# Fitting a minibinder to the putative N-acetyltransferase YafP

How can a small protein grip a surface where hydrophobic side chains lie among acidic ones? Covering a hydrophobic patch is favorable, but taking water from a neighboring carboxylate is costly unless a polar partner replaces it. This site on YafP, a putative N-acetyltransferase from Planctomycetota, poses that problem to a 92-residue helical minibinder. All structures and binding outcomes here are computed, not measured.

Target sequence: MLVLRHYNPNDAVALFDLFLHTVREINSADYDPVQISAWASEEIEFQQWQQRFVGRFAYVAYLDDQIVGFADMTTEGYLDRLFVSSQHQRQGIAKALLAKLKADASESSLSEIITEASITAKPFFEASGFVNVRAQTVELRGVEFLNYRMAIRVQ

Starting binder: MSEKLRRAIARAVRQGSPSVSIREEAVEVLIELKEVVKEETEDEELREKAEEIVERAERVKELLEEGDPEAEEEAEKYFALFNEFYQLARKQ

The predicted pose of the binder on its target:
Amino acid sequence: MLVLRHYNPNDAVALFDLFLHTVREINSADYDPVQISAWASEEIEFQQWQQRFVGRFAYVAYLDDQIVGFADMTTEGYLDRLFVSSQHQRQGIAKALLAKLKADASESSLSEIITEASITAKPFFEASGFVNVRAQTVELRGVEFLNYRMAIRVQ
Amino acid sequence: MSEKLRRAIARAVRQGSPSVSIREEAVEVLIELKEVVKEETEDEELREKAEEIVERAERVKELLEEGDPEAEEEAEKYFALFNEFYQLARKQ
């Protein structure tokens, strides 16, 4: 049974592991090994990574008591992270997480949600009603990544 | 940290959340993690935390099986310890 709960710091290590594993297993289809190493990097300060959840709308997805995904969004409507376990892809988990964030955006009277979608995630956001605002190149740890600024109107 | 230790930690966090359910399999994986820590590092603090992790996981499992309301508080202590362990391990 799929259950969504607010982020709890008790899950931080498991979520970080899920993030690293998913980038390496799923995003490697669209990004080269240098990019993957820079993204799922050994240089990430774990304490800083988990602190990014503080003050945000953040949810964790559980399937039969197993963590299978998470997402967070700033109070201004910037959807920062959306990751689903490589072993549970295409089971509606990302859609459920996004629905929770959309509800928060609506309850907070935000006019839109904005994200910077990876090549891998772009089809999901398009299918969810996001429009592509622009393709862009961003730099992370000295490495360039193509991604997409995408937006959806909330109300 | 060594690749062997990294894999042991990943296995431990993927066995399910102790705050929701601690099964015998999860405790067995944590015991394996403890042994990998002994094999892979001389860091006494890391070894001590790995020992305590197993003890707290066993305690949380016992409380959950008894339906004891203290299980939630003990799980909080377990996760706080695991976070501290993880931060120290990443500095190896």

At the start, binder helix 1 meets target Val13, Ala14, Asp17 and His21, while helix 4 reaches from target Asn10 to Phe16 and Phe46. Each variant is built from and compared with the parent, the best design so far.

## R14Y and Q87R

In helix 1, binder Arg14 forms a salt bridge with target Asp17 and a hydrogen bond with His21. In helix 4, Gln87 touches target Phe46 and Gln47.

The variant is predicted to bind far worse and has no reliable pose. Losing the salt bridge may contribute, but the two mutations cannot be separated.

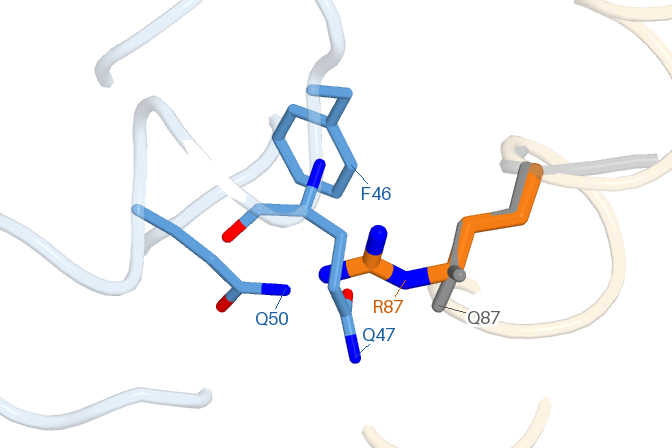
Q87R laid onto the parent's pose, with the old side chain gray, the new one orange, and target Phe46, Gln47 and Gln50 blue. Dashes in these pictures mark polar contacts in a single prediction; only those that persist from model to model count as bonds in the text.

## V13A, R14Y, F82M and Q87F

Positions 14 and 87 change again, along with binder Val13 (helix 1) and Phe82 (helix 4), which both rest against the target's own Val13.

The predicted effect is strongly negative, and the binder's placement is uncertain. Trimming valine to alanine plausibly adds a packing defect to the missing charge.

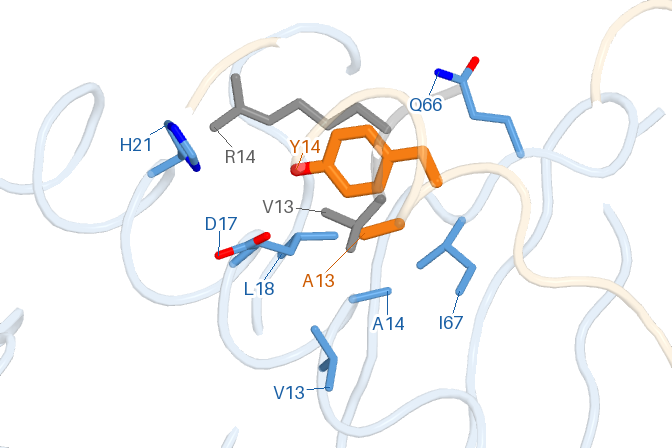
R14Y and V13A near target Val13, Ala14, Asp17 and His21.

## V36I, E76Q, K77E and F79K

In helix 4, binder Glu76 hydrogen-bonds to target Asn10, and Phe79 lies against it. Binder Val36 (helix 2) and Lys77 make no lasting target contact.

These mutations are predicted to weaken binding. Gln76 still bonds to target Asn10 and Lys79 gains a salt bridge to Asp11, but binder Val13 loses contact with target Ala14. The new ion pair may not repay the lost packing.

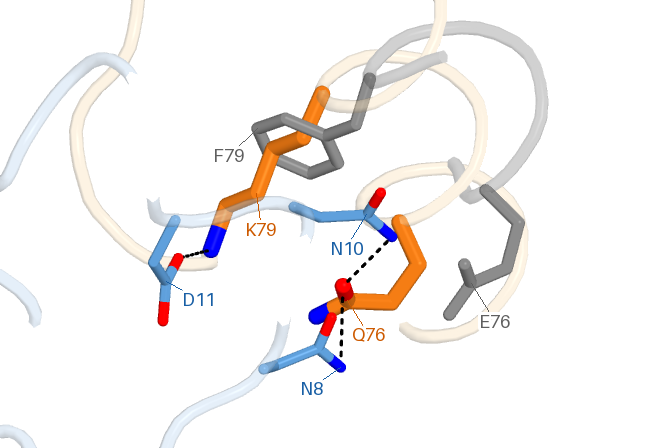
E76Q and F79K beside target Asn8, Asn10 and Asp11.

## A10S and S19G

Binder Ala10, in helix 1, only grazes target Asp17. Ser19, in the following loop, has no stable partner on the target.

This variant is predicted to bind better and becomes the parent. Ser10 hydrogen-bonds to target Asp17, giving the carboxylate a partner with little added bulk. That is a likely source of the gain, though glycine may also help the loop settle.

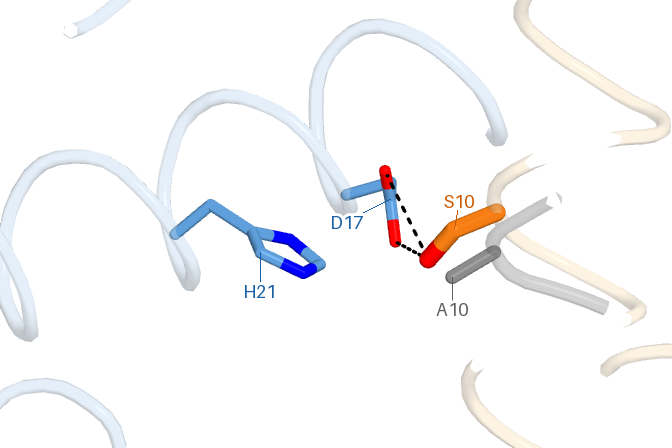
A10S with target Asp17 and His21.

## S10N, F79V, F82L and Y86H

Binder Ser10 bonds to target Asp17. Along helix 4, Phe79 touches target Asn10, Phe82 touches target Val13, and Tyr86 covers target Val13, Phe16 and Phe46.

Binding is predicted to diminish sharply, with no dependable pose. Shrinking three aromatic side chains at once probably leaves the target's surface poorly covered.

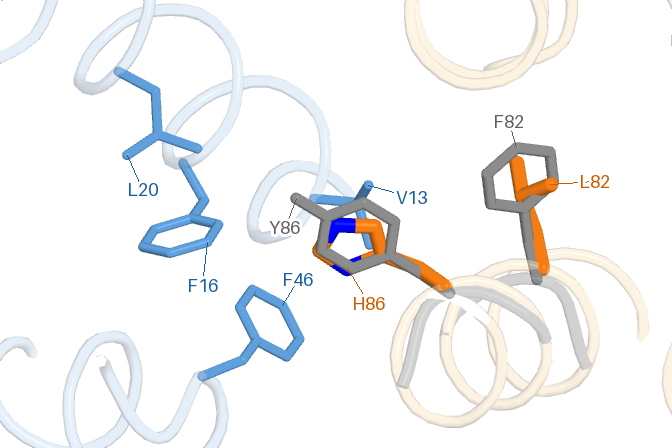
Y86H and F82L on the parent's pose, with target Val13, Phe16, Leu20 and Phe46.

## R11E, Q15R, P18S and E76Q

Binder Arg11 (helix 1) and Gln15 (loop) lack persistent target contacts. Loop residue Pro18 sits against target Asn10 and Asp11, and Glu76 bonds to Asn10.

The predicted effect is positive, so all four mutations carry forward. Ser18 meets target Tyr62, the Gly19 backbone bonds to target Asp11, and binder Arg23 reaches the backbone of target Asp64. Gln76 keeps the Asn10 bond, while Glu11 and Arg15 show no lasting contact. Removing the rigid proline may let the loop fit more closely.

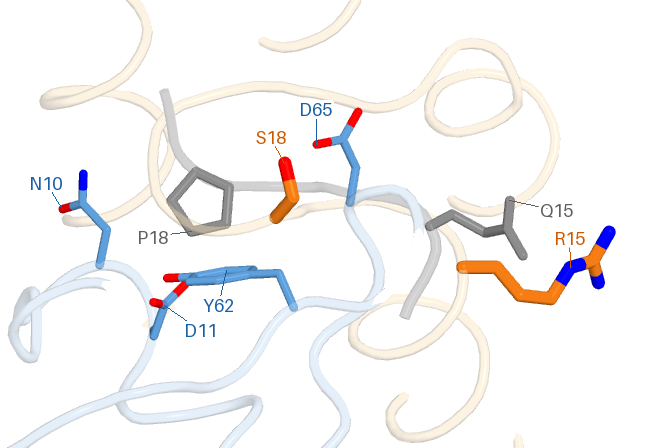
P18S and Q15R near target Asn10, Asp11, Tyr62 and Asp65.

## E25S, E58K, F82M and N83E

Binder Glu25 (helix 2) and Glu58 (helix 3) do not steadily engage the target. In helix 4, Phe82 contacts target Val13, while Asn83 brushes target Pro9, Val13 and Gln50.

The set is predicted to boost binding, giving a new parent with a shifted pose. Ser25 bonds to target Asp65, and Glu83 lies across target Val13 and Phe46 while bonding to Gln47. Binder Arg6 gains a salt bridge to target Glu25, and Arg14 regains its bridge to Asp17. Met82 makes no regular contact, Tyr86 leaves target Phe46, and Arg23 loses its Asp64 bond.

Better charge pairing plausibly outweighs these losses, although no single mutation can take the credit.

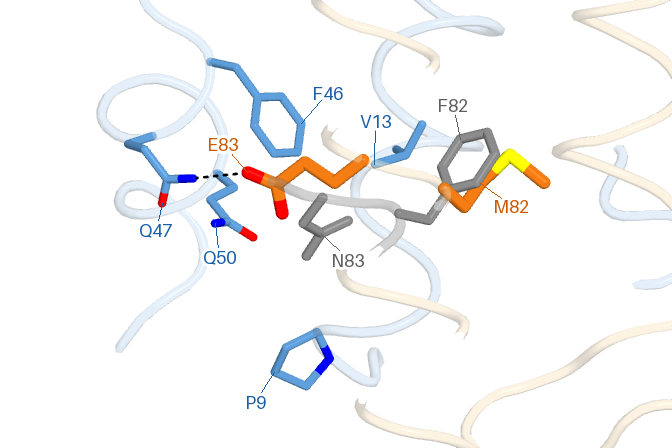
N83E and F82M with target Val13, Phe46 and Gln47.

## R15Q, G16R, R23K and Q76Y

In the parent's loop, Arg15 now bonds to target Gln66, Gly16 pairs backbone to backbone with target Asp65, and Arg23 forms a salt bridge with that aspartate. Gln76 skims target Asn10.

The variant is predicted to bind much worse. Lys23 preserves the bridge, but Gln15 and Tyr76 hardly reach the target, and Arg16 bonds to the target's Asn10 backbone instead of Asp65. A bulky replacement for glycine may distort the loop.

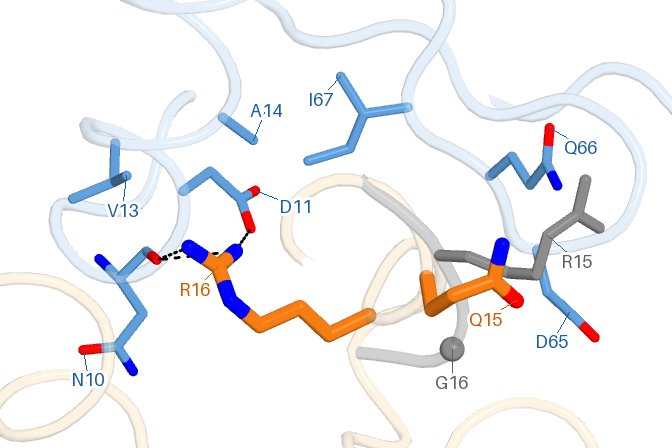
G16R and R15Q near target Asn10, Asp65 and Gln66.

## R14Y, R23D, E62D and Q87I

Binder Arg14 engages target Asp17, Leu18 and the Ile67 backbone. Arg23 pairs with target Asp65, Gln87 rests on target Phe46, and Glu62 (helix 3) has no regular target contact.

Together these mutations are predicted to weaken binding greatly. Tyr14 packs and hydrogen-bonds around target Asp17 and Leu18, but Asp23 disengages and Ile87 scarcely meets Phe46. The salt bridges from binder positions 6, 14 and 23 all disappear, and neutral contacts apparently cannot compensate.

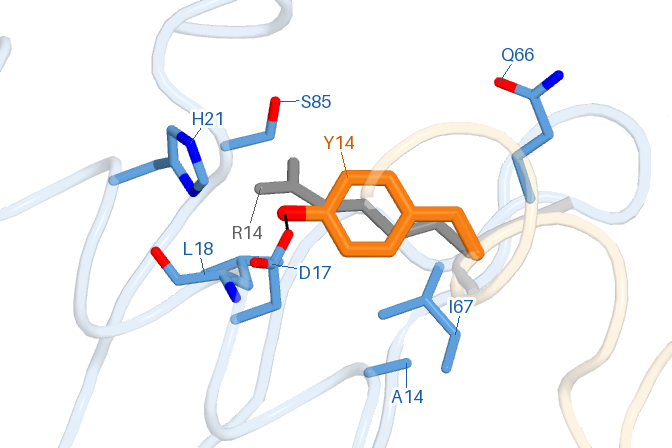
R14Y among target Ala14, Asp17, Leu18 and Ile67.

## R15N and S17Q

In the binder's loop, Arg15 lies along target Gln66 and bonds to it. Ser17 lightly touches target Asp11, Tyr62 and Ile67.

Here the predicted effect is negative. Both new residues make only glancing contacts, and asparagine is probably too short to hold Gln66 as arginine does.

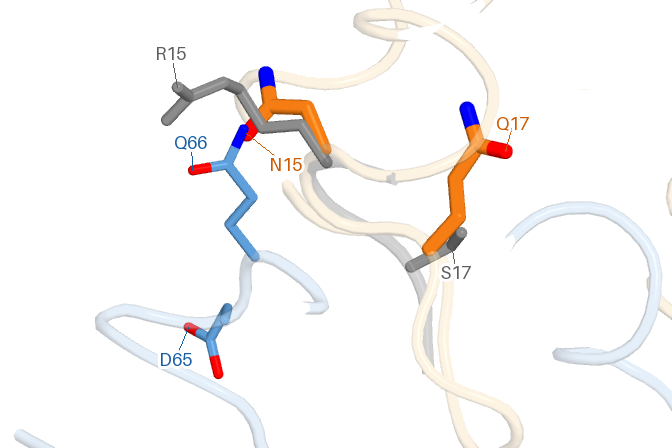
S17Q and R15N beside target Asp65 and Gln66.

## R6A and R23Q

Binder Arg6, in helix 1, holds target His21 and pairs with target Glu25. Arg23 pairs with target Asp65.

Without them, the design is predicted to bind far worse, and no trustworthy pose emerges. Neither replacement is charged, which suggests that one or both salt bridges help position the binder.

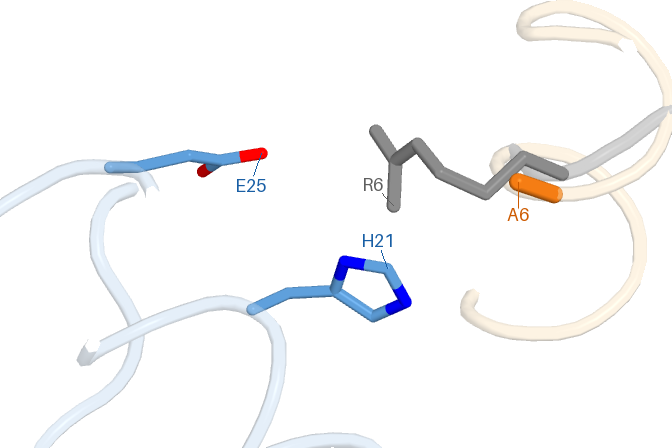
R6A on the parent's pose, with target His21 and Glu25.

## S10Y, S17L, S18Y and Q87I

Binder Ser10 bonds to target Asp17, while Ser17 makes only light contacts. Ser18 and Gln87 rest against target Tyr62 and Phe46, respectively.

The mutations are predicted to diminish binding. Tyr10 reaches target His21 and Ser85, but Leu17 and Tyr18 find no stable partners, and Ile87 makes only faint contact. Binder Arg6 and Arg14 lose their salt bridges, perhaps because the added bulk displaces helix 1.

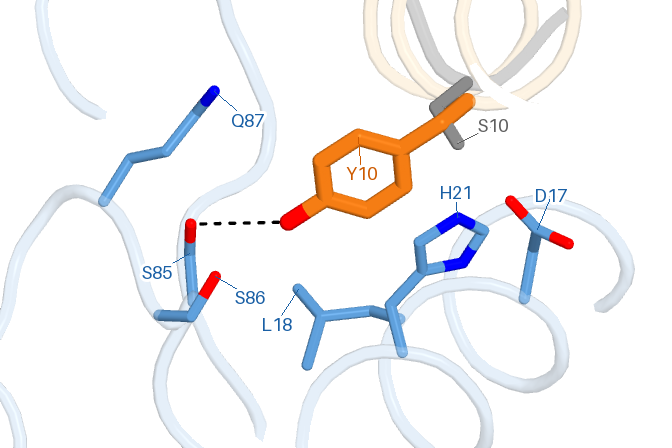
S10Y near target Asp17, Leu18, His21 and Ser85.

## R6K, S10M, F79Y and R90P

In helix 1, Arg6 engages target His21 and Glu25, and Ser10 bonds to target Asp17. In helix 4, Phe79 and Arg90 lean on target Asn10 and Phe16, respectively.

The predicted effect is large and negative, leaving the pose unresolved. Methionine cannot replace serine's hydrogen bond and proline may disrupt the helix end, but no contacts are available to confirm either idea.

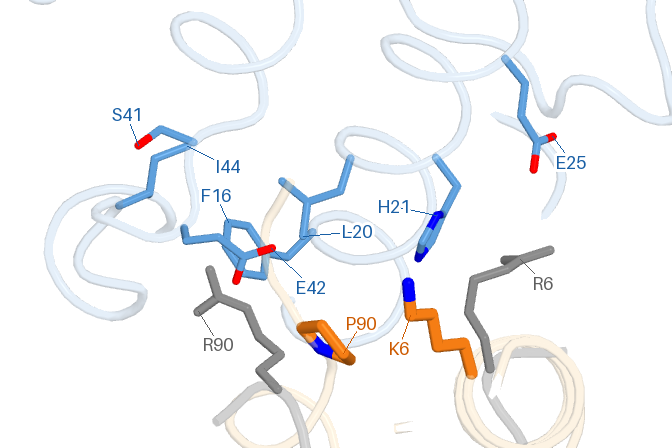
R90P and R6K on the parent's pose, with target Phe16, His21 and Glu25.

## R6L, F79V, Y86M and R90K

Binder Arg6, Phe79 and Arg90, with the contacts just described, change alongside Tyr86, which covers target Val13 and Phe16 and bonds to Asp17.

This combination is predicted to weaken binding severely, and the binder cannot be placed reliably. Likely costs include arginine's charge at position 6 and tyrosine's ring and hydroxyl at 86.

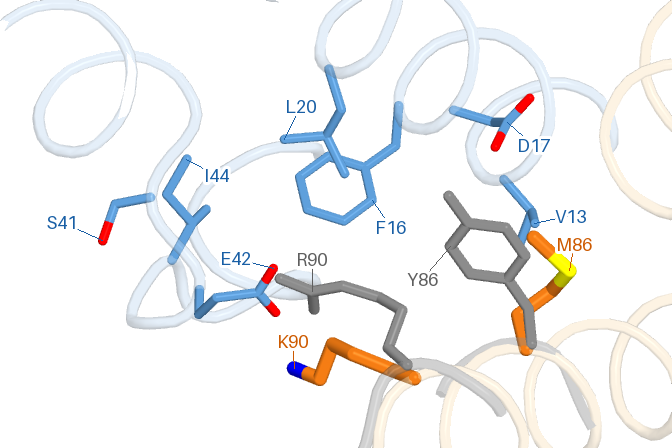
Y86M and R90K on the parent's pose, near target Val13, Phe16, Asp17 and Glu42.

## R14V, G16R, G19S and S25Y

Binder Arg14 engages target Asp17, Leu18 and Ile67. Gly16 and Ser25 bond to target Asp65, and the Gly19 backbone bonds to target Asn10 and Asp11.

The variant is predicted to bind far worse, with no convincing pose. Replacing both glycines may strain the loop, while valine removes a charged anchor.

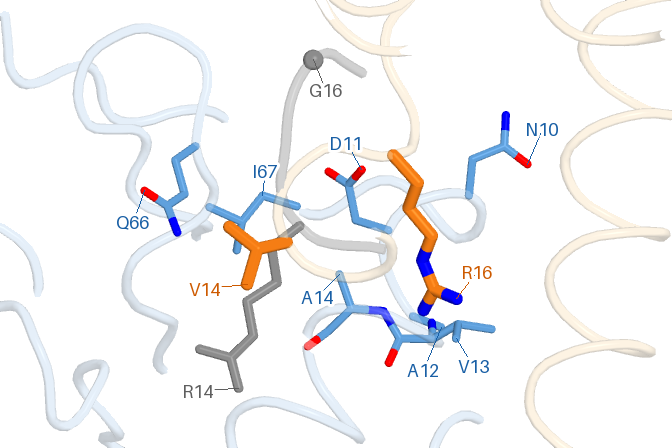
R14V and G16R on the parent's pose, near target Asn10, Asp11, Gln66 and Ile67.

## The resulting design

The best design is the parent formed by E25S, E58K, F82M and N83E, which also inherits A10S, S19G, R11E, Q15R, P18S and E76Q. It is predicted to bind far better than the starting binder.

Final sequence: MSEKLRRAISEAVRRGSSGVSIRESAVEVLIELKEVVKEETEDEELREKAEEIVERAKRVKELLEEGDPEAEEEAQKYFALMEEFYQLARKQ

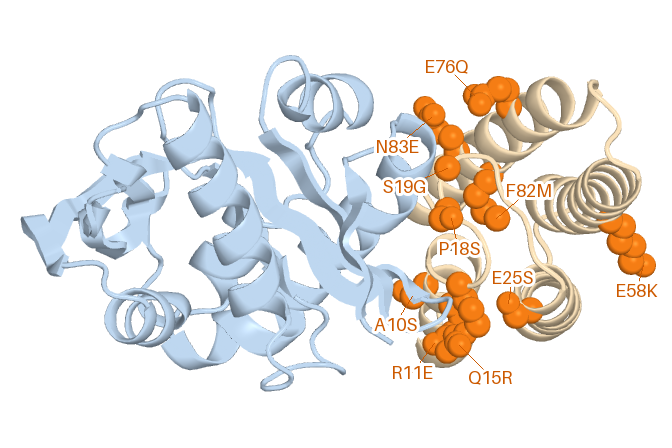
The final complex, with the target pale blue, the binder pale orange, and side chains that differ from the start as orange spheres.

## What this target wants from a binder

The predictions favor arginines at binder positions 6, 14 and 23, facing target Glu25, Asp17 and Asp65, respectively. Small hydrogen-bond donors support them, with Ser10 meeting Asp17 and Ser25 meeting Asp65. In the binder's loop, they favor glycines at 16 and 19 for backbone bonds, a long Arg15 against target Gln66, and a compact Ser18 beside target Tyr62.

Over the target's hydrophobic patch of Val13, Ala14, Phe16 and Phe46, the favored design places its own Val13, the Tyr86 ring, and the long polar side chains of Glu83, Gln87 and Arg90. Nearby, Phe79 covers target Asn10.

Because mutations come in groups, each preference is an inference. Taken together, the predictions argue against removing the interface arginines, crowding the small residues of helix 1 and the loop, or shrinking the aromatics at 79 and 86, even when a replacement offers a new contact of its own.